# Exploring substitutions in a nanobody against nucleoid-associated protein TBR22_10830

The target was nucleoid-associated protein TBR22_10830 from Acidobacteriota.

Target sequence: MTKADQTGIPKAEGRMTKADEVQMNIQKMMQQAQQMQEKMQRQMAETVIEATAGGGLVSVKVNGAKQLLAITLDPEAVNKDDVEMLQDAILAAVQDAQRKADEKMNSTMSGMLGGLKLPGM

Starting nanobody, numbered sequentially rather than by an antibody scheme: QVQLVESGGGLVQAGGSLRLSCAASGNNFFFSIRGWYRQTPGSQRELVATIFRRSGSDAGNTNYVDSVKGRFTISGDNAKNTVYLQMSSLKPEDTAVYYCNLLRFDGSTFKLEDYWGQGTQVTVSS

Folding the sequences together gives this model.
Amino acid sequence: MTKADQTGIPKAEGRMTKADEVQMNIQKMMQQAQQMQEKMQRQMAETVIEATAGGGLVSVKVNGAKQLLAITLDPEAVNKDDVEMLQDAILAAVQDAQRKADEKMNSTMSGMLGGLKLPGM
Amino acid sequence: QVQLVESGGGLVQAGGSLRLSCAASGNNFFFSIRGWYRQTPGSQRELVATIFRRSGSDAGNTNYVDSVKGRFTISGDNAKNTVYLQMSSLKPEDTAVYYCNLLRFDGSTFKLEDYWGQGTQVTVSS
Repeated sequence: MTKADQTGIPKAEGRMTKADEVQMNIQKMMQQAQQMQEKMQRQMAETVIEATAGGGLVSVKVNGAKQLLAITLDPEAVNKDDVEMLQDAILAAVQDAQRKADEKMNSTMSGMLGGLKLPGM
Repeated sequence: QVQLVESGGGLVQAGGSLRLSCAASGNNFFFSIRGWYRQTPGSQRELVATIFRRSGSDAGNTNYVDSVKGRFTISGDNAKNTVYLQMSSLKPEDTAVYYCNLLRFDGSTFKLEDYWGQGTQVTVSS
């Protein structure tokens, strides 16, 4: 007779309700978001941001997760009679590197969102 | 750290109306789906309605299951970070515990987060 008669349980096409469509679109969006999350986790670990302060005498490196990787001091930055100036330069360099890391990670995510087709709901 | 606070359930006669609300904390996301689900004892939690929103948009894209379309309306108040389910022409078969859901891609952590409310009982008597 017809294919509809053959299904004791409606086939996927015969049972695709609005609820099924919405749930499928949510699942697709979750899969895409999970892929984006995984890529961002890799980018946070792999990206290195460098910043300087004190006229270039202090340099720091952070990764995309804002973890501090290195501090490099030119010997000319070191003055035992003014430790506060060195401390301020290091703090400034770290804060700048962390701000740049945030900007880089946000830019990377925005690029992925711009190219990613999320399910219309 | 996101808490969902549901309210508005109760007992109502068939043909009546109720308005459920679900307030959330936090507003930093790339996109979100707010939803209402319902569950009767012994059954799986079933979808009722959703509203999808991208960050920076006041507009949301809504979807409804067929059994409630035309009777229920999901809407949002972005200033209060609250979603509503206006239920009209209620039937005894709408009796269930109603749960709100927040699925969002967090803008600070870059993580997909899935939160559920505690549920609010809706009972429709004949």

Every structure and effect reported here came from computational prediction of the interface, not from measurement.

## 1. I33T/F110H

With I33T/F110H in place, the binder was predicted to bind far more weakly than the starting design. Originally, I33 in CDR1 lay against target M29 and M121, while F110 in CDR3 sat among target M40, M105 and M109. The variant could not be placed reliably on the target.

Methionine is flexible and largely nonpolar, so it molds well around aliphatic and aromatic side chains. Both substitutions offered it more polar partners, which may explain the loss, although their separate effects could not be told apart. The starting design remained the current lead.

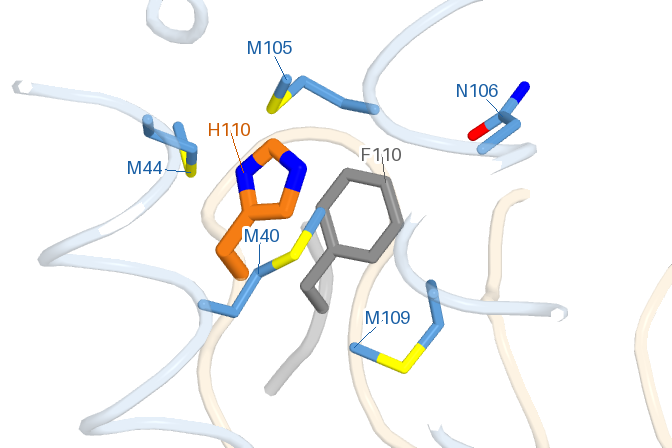
F110H is shown near target M40, M44, M105 and M109, with the old side chain in gray, the new one in orange and target residues in blue. Here and below, any dashes link polar atoms that lie close in one sampled model; the text goes by what most predictions agree on, which may be fewer bonds.

## 2. T109S

The next variant carried T109S, which raised the predicted affinity above that of the current lead. In CDR3, T109 had only grazed target Q41, whereas S109 formed a backbone hydrogen bond to it.

Serine is threonine without the branching methyl group. Because the new bond involved the backbone, the smaller side chain probably helped indirectly, by letting the loop settle against the target helix. T109S was carried forward.

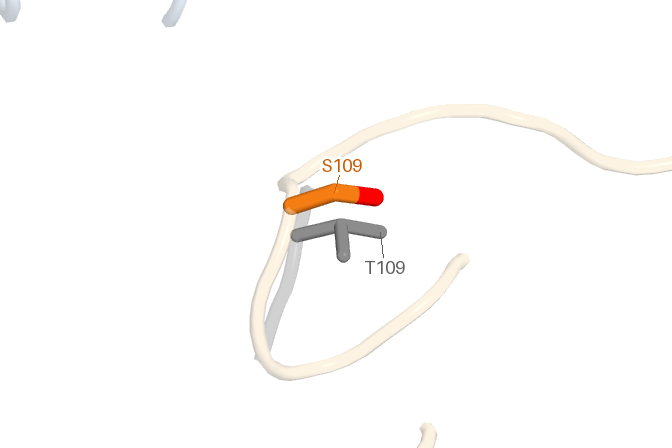
T109S is shown on the binder, with no target residue close enough to be drawn.

## 3. I33Y

Modelled binding to the target was impaired under I33Y. In the current lead, I33 touched target I26 and M29. Tyrosine kept both partners, reached target P119 and formed a hydrogen bond to its backbone.

These contacts did not explain the decline. The larger ring may have been awkward to accommodate, and a new hydrogen bond does not always repay the cost of taking a hydroxyl out of water. I33 was retained.

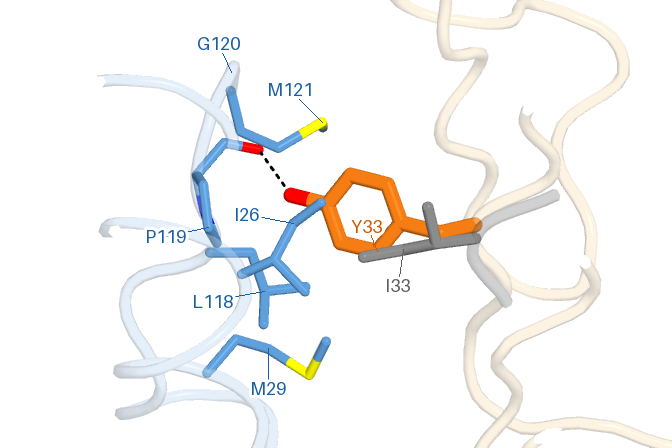
I33Y is shown with target I26, M29 and the loop from L118 to M121.

## 4. F105M

Introduced into the binder, F105M gave a lower predicted affinity. The ring of F105 in CDR3 had rested against target A33, M36, Q37 and M109, and methionine kept all of these except A33.

Other contacts rearranged as well. Binder F30 exchanged target L113 for N106, and binder L47 and F52 picked up target I26 and L116, respectively. Binder K111 drew away from target Q37, as did binder L112 from target M30. In this background, the flexible methionine may have supported the surrounding interface less well than the rigid ring. The current lead was unchanged.

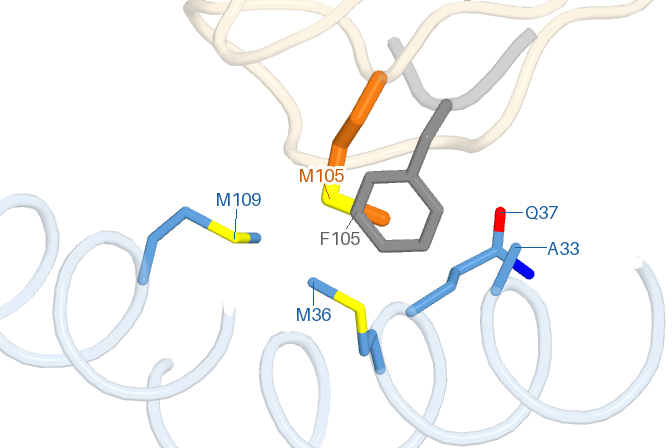
F105M is shown beside target A33, M36, Q37 and M109.

## 5. F110R

The consequence of F110R for complex formation was a large predicted loss. Binder F110 had occupied a patch formed by target M40, M44, M105 and M109. With arginine there, no dependable binding arrangement emerged.

Arginine is long, but its charged tip needs water or polar partners, and a cluster of methionines offers little of either. That mismatch was a likely cause, and the substitution was dropped.

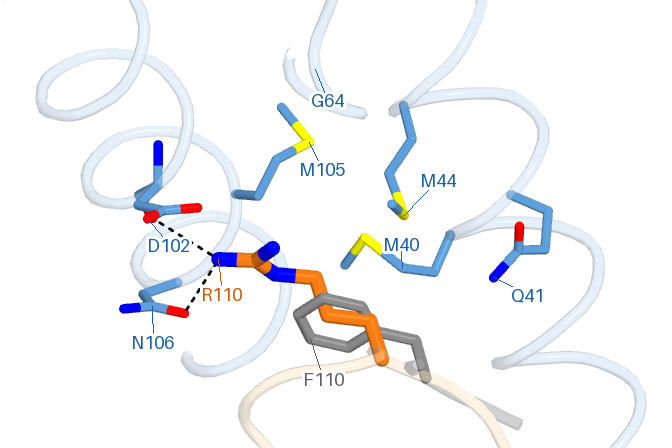
F110R is shown with nearby target residues, including M40, Q41, M44 and M105.

## 6. F110L

Introducing F110L into the binder sharply decreased its computed affinity. The position of the nanobody again became uncertain, so it was unclear whether leucine reached the target's methionine patch at all.

Since leucine is nonpolar, hydrophobicity alone seemed insufficient. Together with the arginine variant and the earlier pair containing histidine, this suggested that the site needed the size and broad, nonpolar face of phenylalanine. F110 stayed.

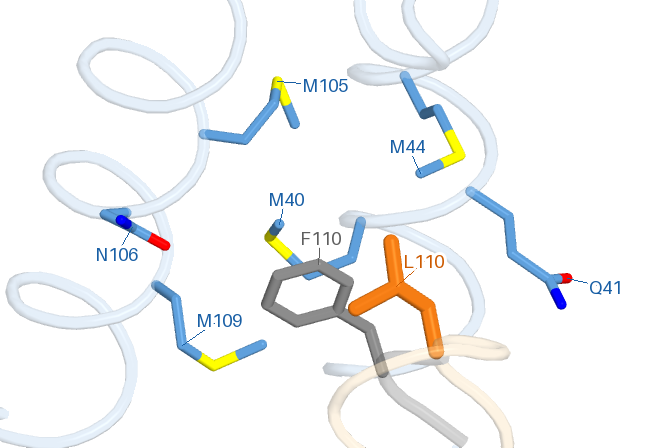
F110L is shown among target M40, Q41, M44, M105, N106 and M109.

## 7. K111R

With K111R in place, the binder was predicted to outbind the current lead. K111 in CDR3 had leaned against target Q37. Arginine preserved that contact and also reached target Q41, forming a hydrogen bond with it.

The flat guanidinium group of arginine donates hydrogen bonds in several directions, which suits a glutamine amide. The added link to Q41 plausibly accounted for the gain, and it illustrated how adjacent binder positions can face very different chemistry. K111R joined T109S in the current lead.

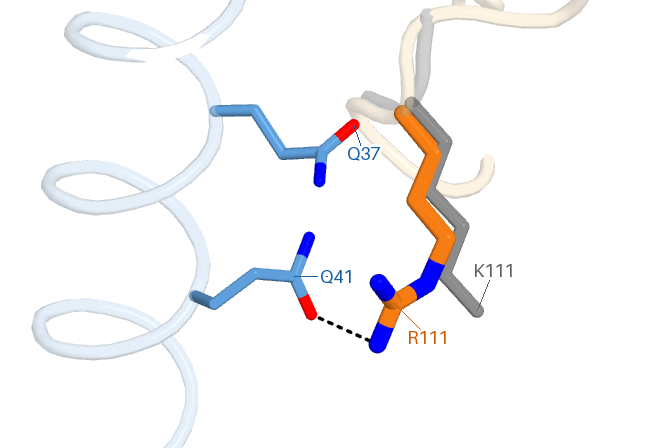
K111R is shown next to target Q37 and Q41.

## 8. L112M

Next came L112M, which lowered the expected affinity relative to the current lead. L112 in CDR3 had contacted target M30 and A33 and made a backbone hydrogen bond to target Q37. Methionine kept the nonpolar contacts but lost the bond.

The backbone hydrogen bond from binder F110 to target Q41 also disappeared, while binder F52 traded target P119 for M121. A seemingly mild substitution may therefore have nudged CDR3 out of alignment with the target's glutamines. L112 was kept.

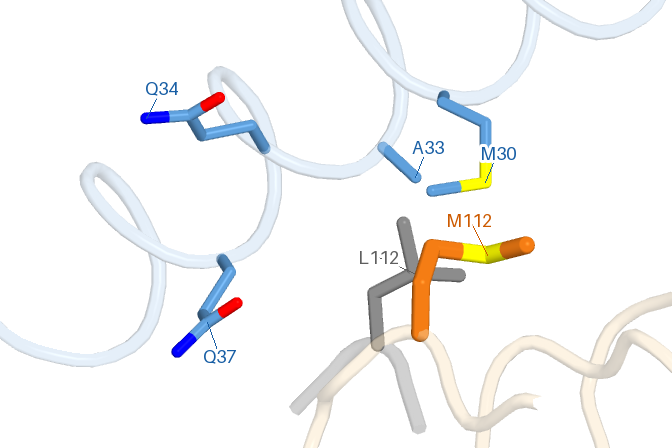
L112M is shown with target M30, A33, Q34 and Q37.

## 9. L103Y

Predicted binding was weakened under L103Y. This CDR3 position touched target M30 whether it held leucine or tyrosine, so the contacts offered no clear explanation. Tyrosine may simply have added bulk and polarity without finding a new partner. The current lead retained L103.

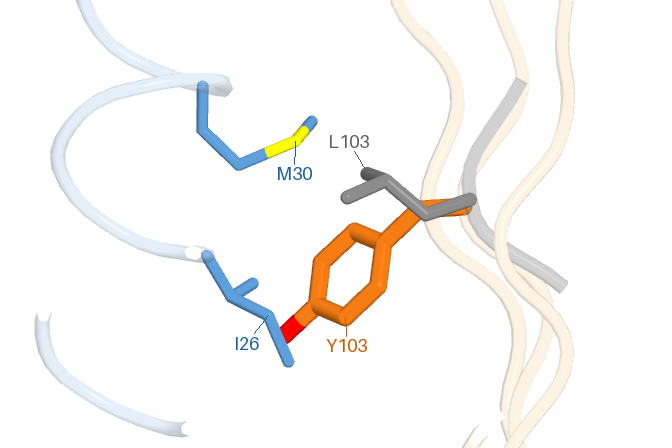
L103Y is shown near target I26 and M30.

## 10. F105S/R111K

Introduced together, F105S/R111K severely compromised the modelled affinity. In the current lead, F105 covered target A33, M36, Q37 and M109, while R111 lay along target Q37 and Q41 and hydrogen-bonded to the latter. The variant yielded no trustworthy complex.

Lysine had already fared worse than arginine at binder position 111, and serine probably left a gap where the ring had been. F105S was not tested alone, so its share of the loss was unknown. Neither substitution was kept.

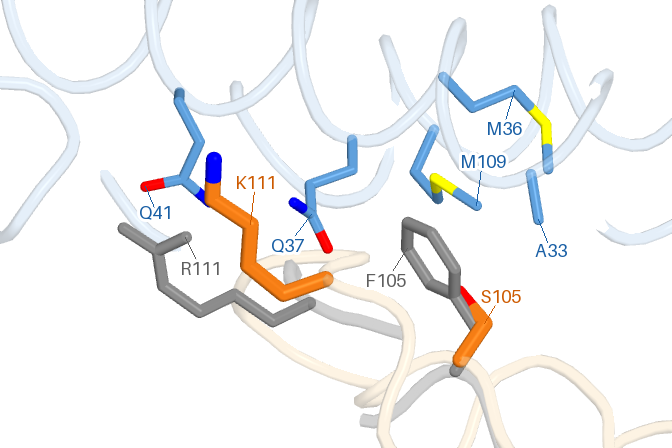
F105S/R111K is shown laid onto the earlier design's pose, with target A33, M36, Q37, Q41 and M109.

## 11. F30W

For predicted complex formation, F30W made essentially no difference. F30 in CDR1 had touched target M109 and L113, and the larger tryptophan extended that footprint to target N106 and S110.

Elsewhere, binder I33, F52 and L112 lost contact with target I26, P119 and M30, respectively. The local gain may have been offset by these more distant losses. The current lead stayed as it was.

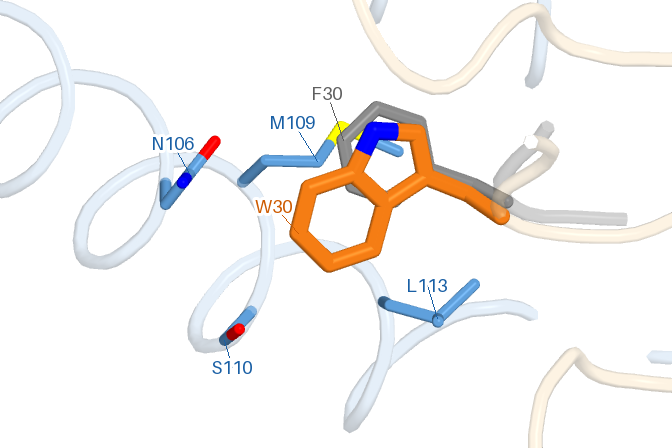
F30W is shown against target N106, M109, S110 and L113.

## 12. S109Q

Introducing S109Q greatly decreased the binder's predicted affinity. Glutamine preserved this position's backbone hydrogen bond to target Q41, but binder R111 lost its own hydrogen bond to that residue. Binder L103 gained a contact with target M29.

The longer side chain may have disturbed the polar network around Q41, although the contact changes looked modest for so large a drop. Serine's advantage over both threonine and glutamine suggested that a small residue suited this part of the loop. S109 was retained.

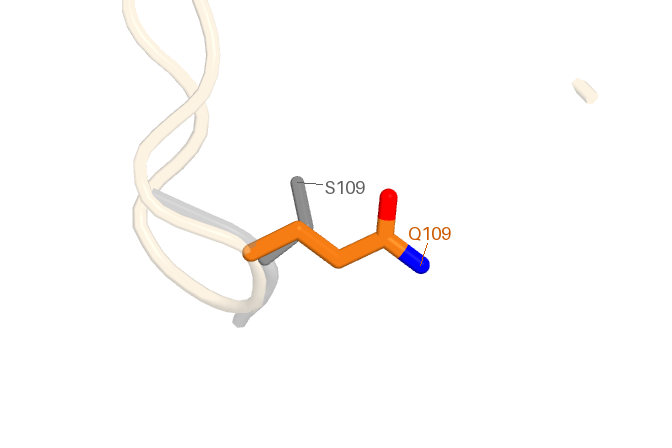
S109Q is shown on the binder, with no target residue near enough to appear.

## 13. F52G

With F52G in place, the binder was expected to bind far less well than the current lead. F52 in CDR2 had bridged M29 on a target helix and L118 and P119 on the target's terminal loop. The glycine variant had no well-defined placement.

Glycine removes the side chain and makes the backbone more flexible. Either the missing nonpolar surface or a looser CDR2 could have caused the loss, and F52 was kept.

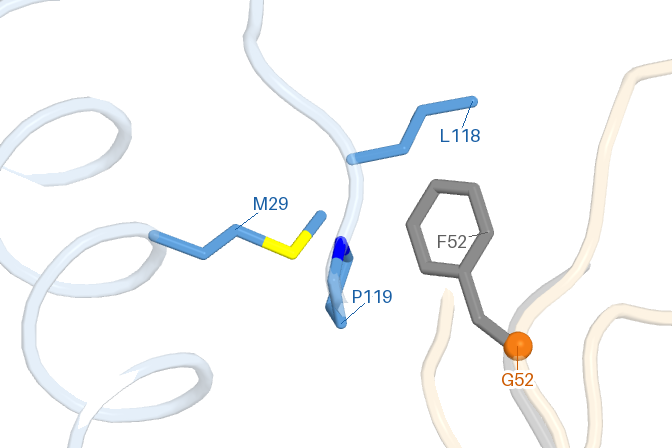
F52G is shown laid onto the earlier design's pose, beside target M29, L118 and P119.

## 14. F105L

The variant carrying F105L had a much lower computed affinity than the current lead. Where phenylalanine had spanned target A33, M36, Q37 and M109, leucine reached only M109.

Binder S109 lost its backbone hydrogen bond to target Q41, and binder I33 and F52 parted from target I26 and M29, respectively. A new hydrogen bond from binder N61 to the backbone of target G120 and a contact between binder F110 and target N106 apparently did not compensate. The short, branched leucine probably lacked the reach for this site, and it was set aside.

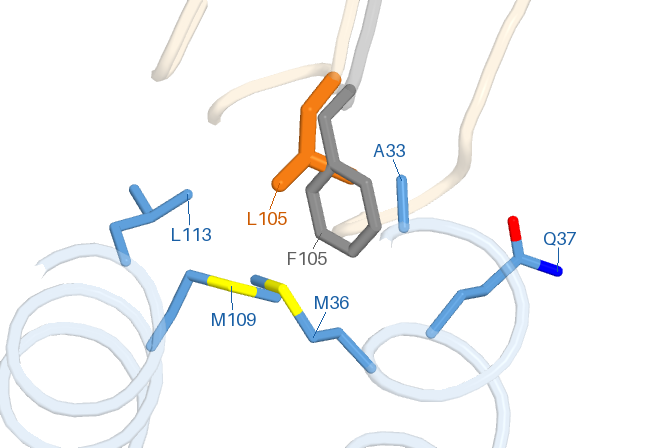
F105L is shown with target A33, M36, Q37, M109 and L113.

## 15. F30W/F105M

Predicted binding to the target was improved under F30W/F105M. As in the single variants, binder W30 added target N106 and S110 to its contacts with M109 and L113, and binder M105 held target M36, Q37 and M109 while giving up A33.

This time the nanobody shifted on the target. Binder F31 left target M29 and L116 for M109, binder I33 moved from target I26 to M30, and binder L47 took up I26.

F30W alone had been neutral, and F105M alone had been unfavorable in an earlier lead, so the benefit seemed to depend on context. Perhaps a long, flexible methionine allowed a pose in which the larger tryptophan paid off. Both substitutions were carried forward.

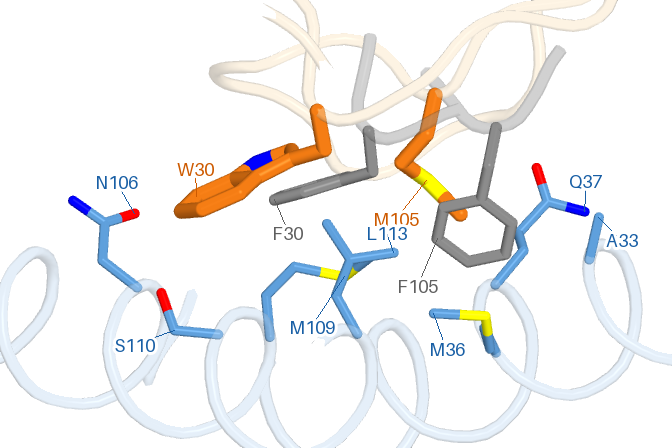
F30W/F105M is shown with target A33, M36, Q37, N106, M109, S110 and L113.

## 16. I33Y

Introduced into the current lead, I33Y gave a reduced predicted affinity. In the shifted pose, binder I33 touched target M29 and M30, whereas tyrosine touched only M29.

Tyrosine had now been disfavored in two backgrounds, once while gaining contacts and once while losing them. This suggested that the position suited a compact nonpolar side chain better than a bulky ring with a polar tip. I33 stayed.

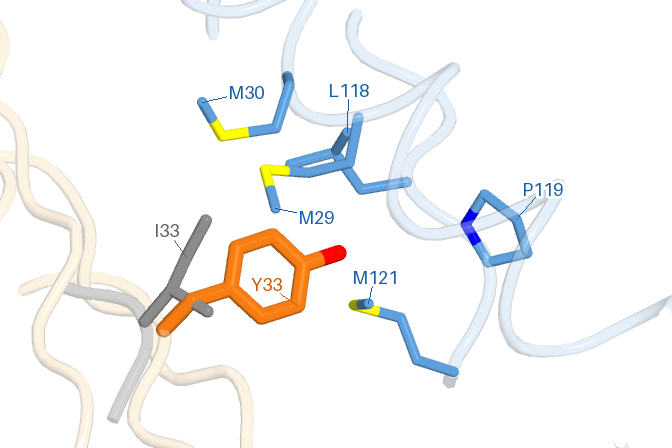
I33Y is shown near target M29, M30, L118, P119 and M121.

## 17. R54K

The predicted consequence of R54K for complex formation was neither a clear gain nor a clear loss. R54 in CDR2 had rested against target L113 and hydrogen-bonded to its backbone. Lysine did the same and added a bond to the backbone of target L116. Meanwhile, binder L47 gained target V22, and binder I33 lost target M30.

Both side chains can donate hydrogen bonds to backbone carbonyls from the end of a long stem, which may have made them interchangeable here. The current lead kept R54.

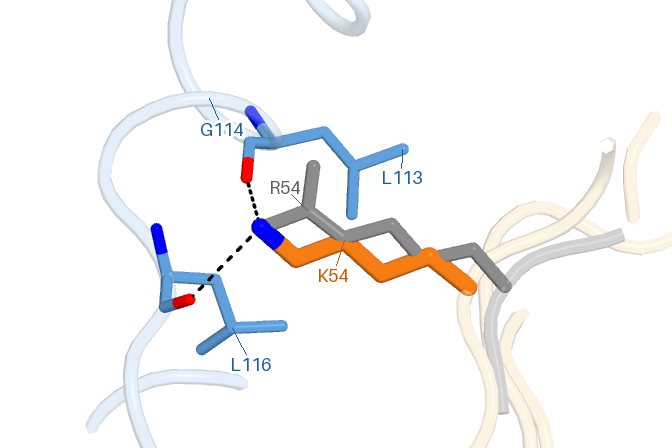
R54K is shown beside target L113, G114 and L116.

## The final design and what the target wants

The best design overall was variant 15, carrying F30W/F105M/T109S/K111R. It was predicted to bind far better than the starting nanobody, with moderate confidence in the modelled interface.

Final sequence: QVQLVESGGGLVQAGGSLRLSCAASGNNFWFSIRGWYRQTPGSQRELVATIFRRSGSDAGNTNYVDSVKGRFTISGDNAKNTVYLQMSSLKPEDTAVYYCNLLRMDGSSFRLEDYWGQGTQVTVSS

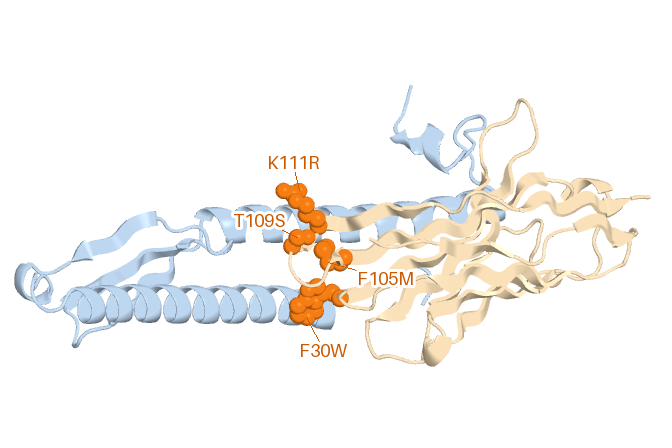
The whole final complex is shown with the target in pale blue, the binder in pale orange and the side chains of F30W/F105M/T109S/K111R as orange spheres.

The predictions favored a binder that covered the target's methionine-rich helices with well-fitted nonpolar side chains. They pointed most clearly to binder F110, against target M40, M44, M105 and M109, and to binder F52, against target M29, L116 and L118. Binder position 105 needed enough reach to span target M36, Q37 and M109. Phenylalanine served there, and methionine did better when paired with binder W30. Binder I33, L103 and L112 supplied aliphatic contacts around target M29, M30 and A33.

The favored polar contacts centered on target Q37 and Q41, through CDR3 backbone hydrogen bonds, a small serine at binder position 109 and arginine at 111. At binder position 54, either arginine or lysine suited the target backbone near L113.

On the binder, the predictions argued against arginine or leucine at 110, glycine at 52, leucine at 105, glutamine at 109, methionine at 112, and tyrosine at 33 or 103. Extra local contacts did not reliably help, so each substitution was best judged by its effect on the whole interface.